The target is a DUF2623 domain-containing protein from Enterobacteriaceae: MHNHFGKGLLAGLNTASPHPCGEQARFCNEYTRGFVLGYCYRLWKQTGEKSVGALEAGRLTRQYQLDRDIMVEFFTEFKSDRAVHYFNLGYGSRR

The starting design is a 65-residue minibinder: NSEEILKKLEKLIESIENSEKLTPDDKEFLVALVRLHKKISAGSPRAQDFIDGMEEVKKYMEAQN

Backbone model:
């Protein structure tokens, strides 16, 4: 696979940890964005709650300095306005 | 060719929605990813790489179910 976003997505879907591995995450925002979304879908599936995934996506987007607006745009594709709300809550969260 | 890429993205969405092996949540997640990319990068020279990557992710998800 030559797509960094897709590689990150597969890595996130397959991990129990919110931390992308190695130098790829350090140097490639596409990989890290894919990872965050894949990991957050895993949380969504595990809990049955999109809001849990969206909240963590917001937190990780801030932590890894990803483009907030692209990530918000993703969550506007869902049928529920609550996903964007929880994303923004996670993004503004400090702990 | 951005028109050709847009047709491929639409075909990819149809393939996702019509899959008998994906859960409703899988479909919503993957369709949202493809629709976002359609909005923000359909004219990008990397658009075919995205399509190839999403087909691989789709196959991965189908194998998990």
């Amino acid at each position: 696979m030559h797509n960094h976003f897709g590689k990150g997505l597969l890595a996130g879907l397959n991990t129990a940890s919110p931390h992308p591995c190695g130098e790829q995450a350090r140097f490639c925002n596409e990989y890290t964005r894919g990872f965050v979304l894949g990991y957050c879908y895993r949380l969504w599936k595990q809990t049955g709650e999109k809001s849990v995934g969206a909240l963590e996506a917001g937190r990780l987007t801030r932590q890894y300095q990803l483009d907030r607006d692209i990530m918000v745009e993703f969550f506007t594709e869902f049928k529920s306005d609550r996903a964007v709300h929880y994303f923004n809550l996670g993004y503004g969260s400090r702990r | 060719n951005s028109e050709e890429i847009l047709k491929k993205l639409e075909k990819l969405i149809e393939s996702i929605e019509n899959s008998e092996k994906l859960t409703p949540d899988d479909k919503e997640f993957l369709v949202a990813l493809v629709r976002l990319h359609k909005k923000i990068s359909a004219g990008s020279p990397r658009a075919q790489d995205f399509i190839d990557g999403m087909e691989e992710v789709k196959k991965y998800m189908e194998a998990q179910n």

The site is largely helical. Its hydrophobic surface includes the target's Phe5, Leu9, Leu10, Tyr41, Trp44 and Phe74, accompanied by charged residues such as Lys50, Glu73 and Glu77. The binder meets it with helices 2 and 3. All structures and binding outcomes here come from computation, and none has been measured.

The first mutant changes Met54 to Gln and Glu56 to Ser in the binder's helix 3, and it scores below the starting design. Met54 lay against the target's Phe5 and Leu9, and Glu56 against its Met1. Neither replacement keeps a steady contact, and polar glutamine is probably a poor match for that greasy patch.

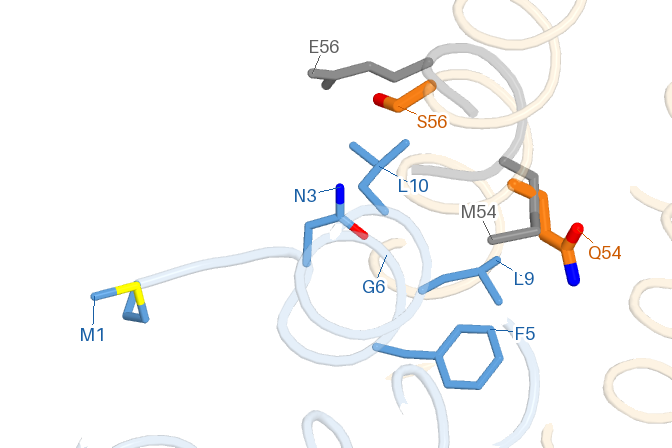
Met54 to Gln and Glu56 to Ser near the target's Met1, Phe5 and Leu9, with old side chains gray, new ones orange and target residues blue. Dashes in these pictures mark polar contacts in a single prediction; only those that persist from model to model count as bonds in the text.

With Lys39 to Asn, Val57 to Lys, Tyr60 to Val and Met61 to Trp, the modelled interface deteriorates sharply. Position 39 gives up salt bridges to the target's Glu73 and Glu77. In helix 3, the three replacements lose their predecessors' contacts with the target's Leu10, Leu13 and Asn14, and Lys57 brings a charge up against its Leu9.

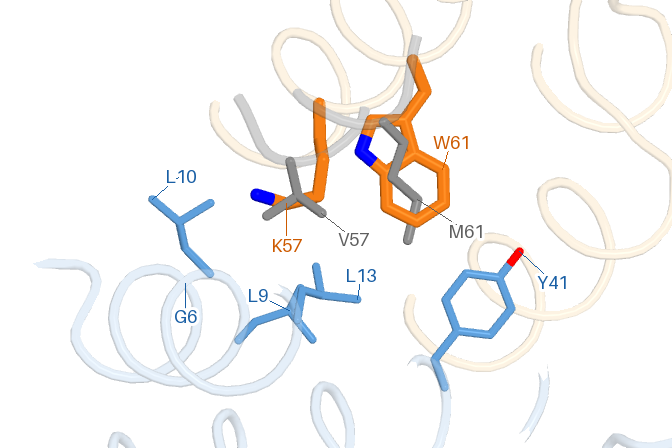
Val57 to Lys and Met61 to Trp beside the target's Leu9, Leu10, Leu13 and Tyr41.

Four mutations in helix 2, Glu28 to Asp, Phe29 to Leu, Leu33 to Ile and Ser41 to Leu, give a mutant that scores above the start. The contacts do not readily explain why. Asp28 lacks the old salt bridge to the target's Lys50, and Leu29 keeps only the target's Tyr41 and Phe74 from a wider set of neighbors. Ile33 has the same partners as before, while Leu41 has no steady one. All four carry forward in the running best.

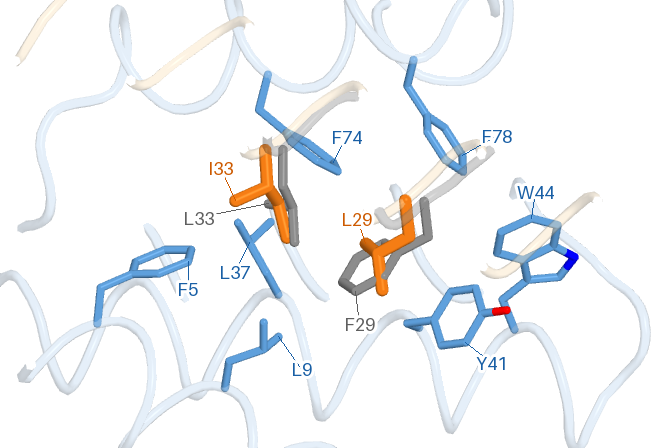
Phe29 to Leu and Leu33 to Ile among the target's Phe5, Leu9, Tyr41 and Phe74.

Changing Glu14 to Ala in helix 1 and Arg46 to Tyr in helix 3 drops the design below the running best. Neither position holds the target steadily before or after. The binder's Glu56 slips off the target's Met1, but the cause of the decline is unclear.

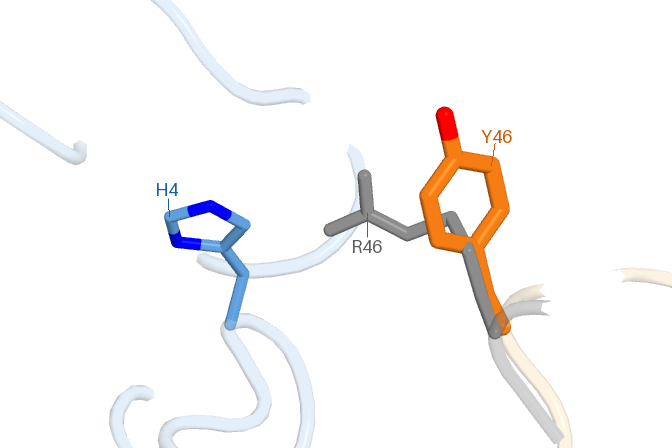
Arg46 to Tyr near the target's His4.

Arg46 to Tyr, now paired with Asp52 to Asn, also scores below the running best. This time Tyr46 reaches the target's Met1, while position 52 stays out of contact. The shared tyrosine is a suspect, though it is never tested alone.

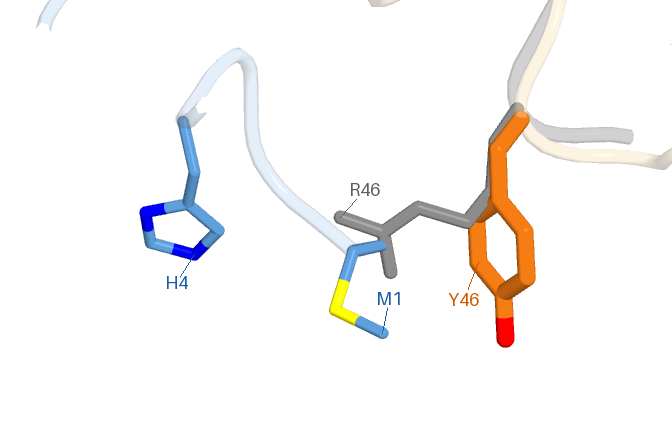
Arg46 to Tyr with the target's Met1 and His4.

The modelled interface improves with Leu36 to Gly and His37 to Tyr, in helix 2. Glycine surrenders most of leucine's packing on the target's Ile70, Glu73 and Phe74. However, where histidine touched only the target's Phe5, tyrosine also meets its Phe74 and hydrogen bonds to its Glu30. The binder's Asp28 gains salt bridges to the target's Lys50 and Lys79 as well. Removing one side chain may let the helix settle around its enlarged neighbor, and both mutations join the running best.

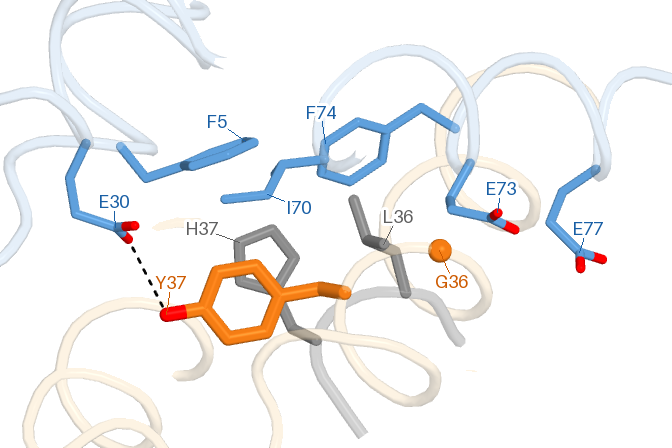
Leu36 to Gly and His37 to Tyr facing the target's Phe5, Glu30, Glu73 and Phe74.

Next come Ile33 to Leu and Gly36 to Ala, which score far below the running best. Leu33 trades the target's Leu37 for its Phe74, and Ala36 rests on its Glu73 and Phe74. Farther along the helix, Asp28 loses the target's Trp44 and Lys50. With the binder's Tyr37 in place, even small changes in shape here may shift the whole helix.

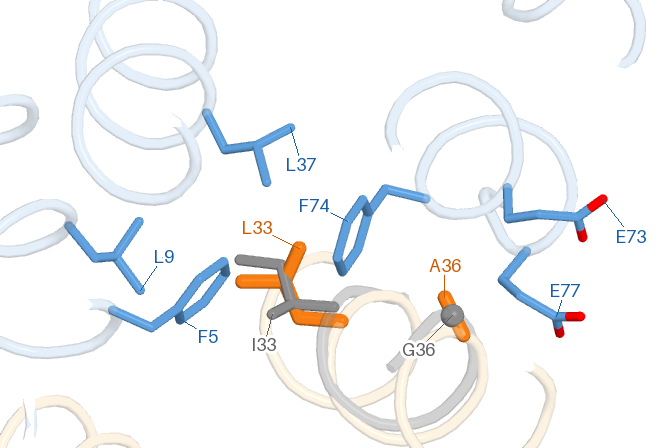
Ile33 to Leu and Gly36 to Ala near the target's Phe5, Leu9, Glu73 and Phe74.

A mutant combining Ala32 to Met, Tyr37 to Phe, Lys39 to Asn and Leu41 to Met scores below the running best. Met32 adds contacts with the target's Phe74 and Phe75, but the other three shed interactions. Phe37 has no hydroxyl for the target's Glu30, Asn39 replaces two salt bridges with a hydrogen bond, and Met41 leaves the target's Ile70.

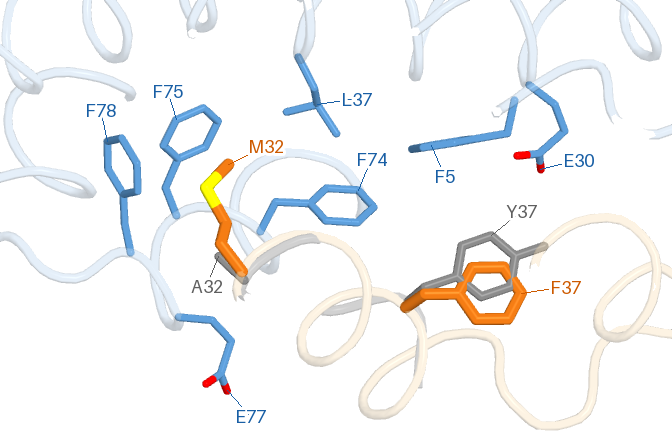
Ala32 to Met and Tyr37 to Phe with the target's Phe5, Glu30, Phe74 and Phe78.

When Leu30 to Ile, Tyr37 to Phe, Met54 to Phe and Glu56 to Gln are made together, the modelled interface deteriorates badly. Position 30 had little contact to lose. Phe37 again only grazes the target's Phe74, suggesting that the tyrosine hydroxyl helps seat the ring. Phe54 loses the target's Leu9, and Gln56 drops the bonds that Glu56 makes to the target's Asn3 and Lys7 in the running best.

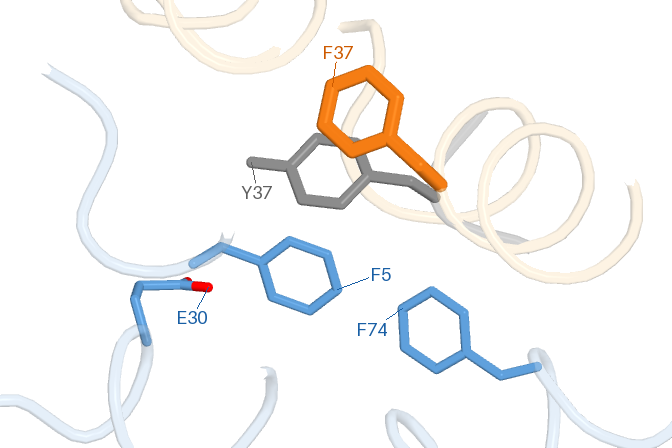
Tyr37 to Phe beside the target's Phe5, Glu30 and Phe74.

Leu29 to Tyr with Tyr60 to Val lands below the running best. Tyr29 adds packing on the target's Leu9 and Phe78 and hydrogen bonds to the backbone of its Leu37 and Gly38. Meanwhile, the binder's Asp28 loses the target's Trp44 and Lys50, and Val60 cannot hydrogen bond to the target's Asn14. Extra contacts at one position can evidently come with losses next door.

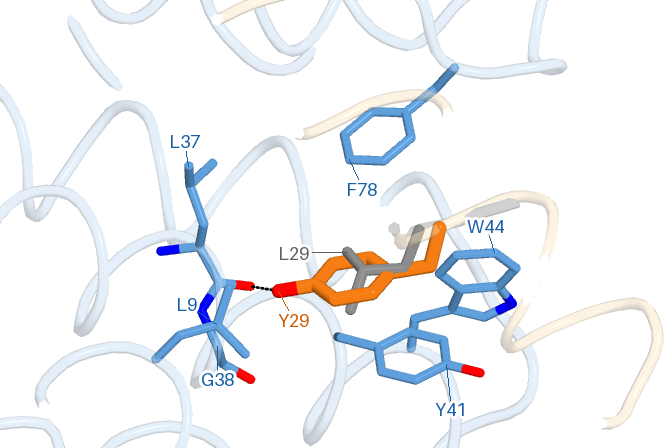
Leu29 to Tyr among the target's Leu9, Leu37, Gly38, Tyr41 and Trp44.

The modelled interface deteriorates markedly with Phe50 to Asn and Glu56 to Asp, in helix 3. Asn50 stays against the target's Phe5 and hydrogen bonds to its Glu30, while the binder's Tyr37 loses that same glutamate, so the two may compete. The shorter Asp56 keeps the target's Asn3 but not the salt bridge to its Lys7.

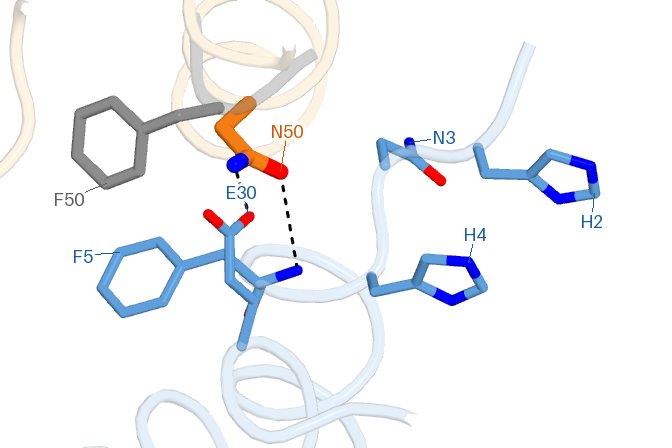
Phe50 to Asn near the target's Phe5 and Glu30.

Arg35 to Lys plus Met61 to Arg scores about level with the running best, which stays in place. Lys35 leans on the target's Glu77 as arginine did, preserving the charge. Arg61 merely brushes the target's Leu13 and Tyr41, hinting that methionine's packing there is dispensable.

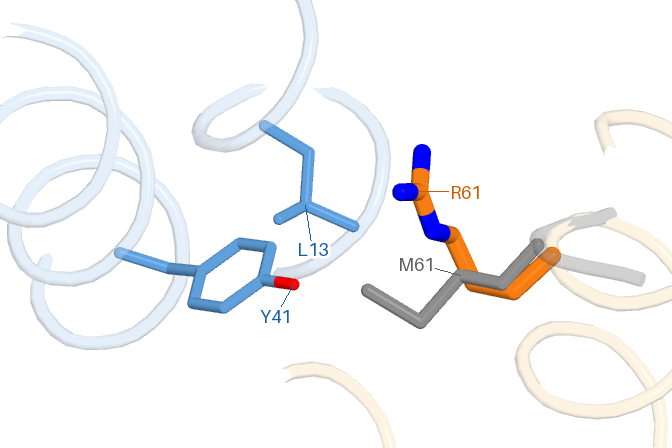
Met61 to Arg next to the target's Leu13 and Tyr41.

Asp28 to Gln, Ala32 to Arg, Met54 to Phe and Val57 to Tyr together score far below the running best. The mutant cannot be placed on the target with confidence, so its contacts are unknown. Plausibly, the trouble is removing a salt-bridging charge while enlarging three closely packed side chains.

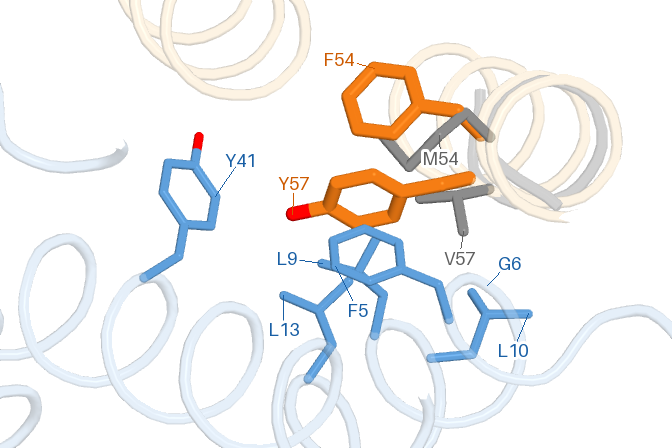
Val57 to Tyr and Met54 to Phe with the target's Phe5, Gly6, Leu9 and Leu10.

After Ala32 to Arg and Glu56 to Gln, the modelled interface deteriorates steeply. Alanine sat against the target's Glu77 and Phe78, whereas arginine instead hydrogen bonds to the backbone of its Thr76. Gln56 again forfeits the target's Asn3 and Lys7, and either loss could matter.

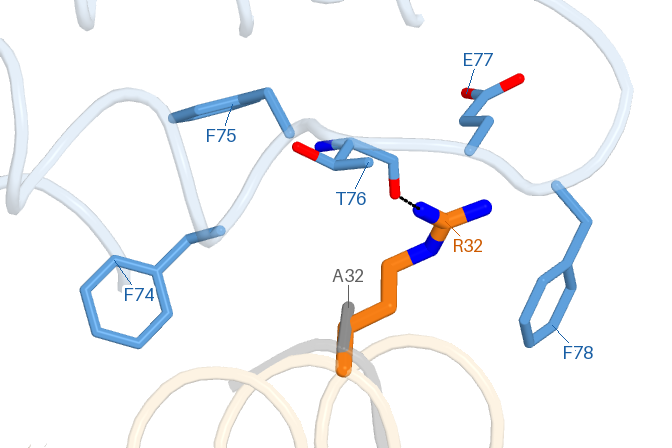
Ala32 to Arg beside the target's Thr76, Glu77 and Phe78.

Leu29 to Phe and Gly36 to Arg put the design well below the running best. Phe29 gains the target's Leu9 and Leu37 but loses its Trp44. Arg36 lies on the target's Glu73 and Phe74 without forming a salt bridge. As with alanine at 36, the binder's Asp28 parts from the target's Trp44 and Lys50, again suggesting a displaced helix.

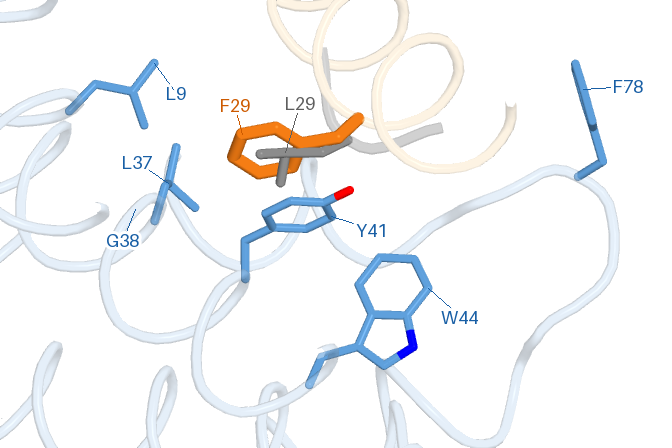
Leu29 to Phe near the target's Leu9, Leu37, Tyr41 and Trp44.

A mutant carrying Leu30 to Ile, Lys39 to Asn, Phe50 to Tyr and Glu56 to Asp scores far below the running best. Tyr50 keeps the target's Phe5 and adds a hydrogen bond to its Glu30. Against that, Asn39 forms neither of lysine's salt bridges, and Ile30 and Asp56 have no lasting contact. The lost charge pairs probably outweigh the new bond.

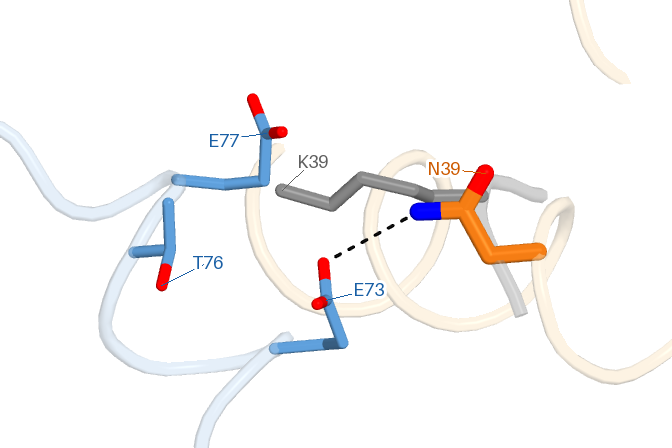
Lys39 to Asn facing the target's Glu73, Thr76 and Glu77.

The overall best combines Glu28 to Asp, Phe29 to Leu, Leu33 to Ile, Leu36 to Gly, His37 to Tyr and Ser41 to Leu, all in helix 2. It scores far above the start, with a confidently predicted interface: NSEEILKKLEKLIESIENSEKLTPDDKDLLVAIVRGYKKILAGSPRAQDFIDGMEEVKKYMEAQN

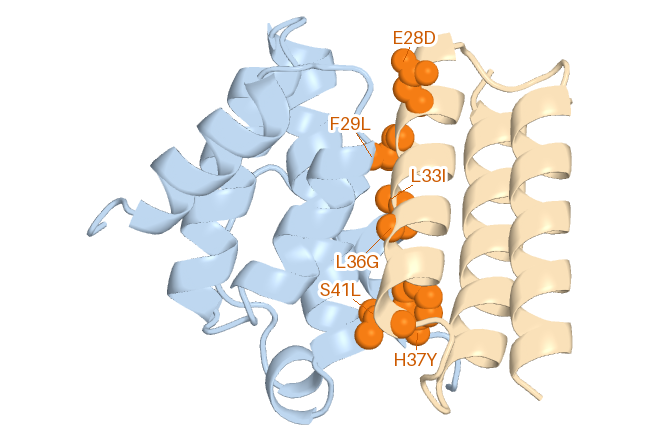
The final complex, with the target pale blue, the binder pale orange and side chains that differ from the start as orange spheres.

Since mutations always came in groups, the lessons for single positions are inferences. The predictions favor a compact hydrophobic core on the binder: Leu29 against the target's Tyr41 and Trp44, Ala32 against its Phe78, and Ile33, Phe50, Met54 and Val57 over its Phe5, Leu9 and Leu10. They also favor glycine at 36 beside tyrosine at 37, whose ring meets the target's Phe5 and Phe74 and whose hydroxyl reaches its Glu30.

Around that core, the predictions favor matched polar partners: the binder's Asp28 for the target's Lys50 and Lys79, Lys39 for its Glu73 and Glu77, Glu56 for its Asn3 and Lys7, and Tyr60 for its Asn14. Binder positions 35 and 61 appear more tolerant. The changes to avoid, on these predictions, are added bulk at 29, 32 or 36, polar replacements in the core, loss of the hydroxyl at 37, and shorter or neutral side chains at 39 and 56.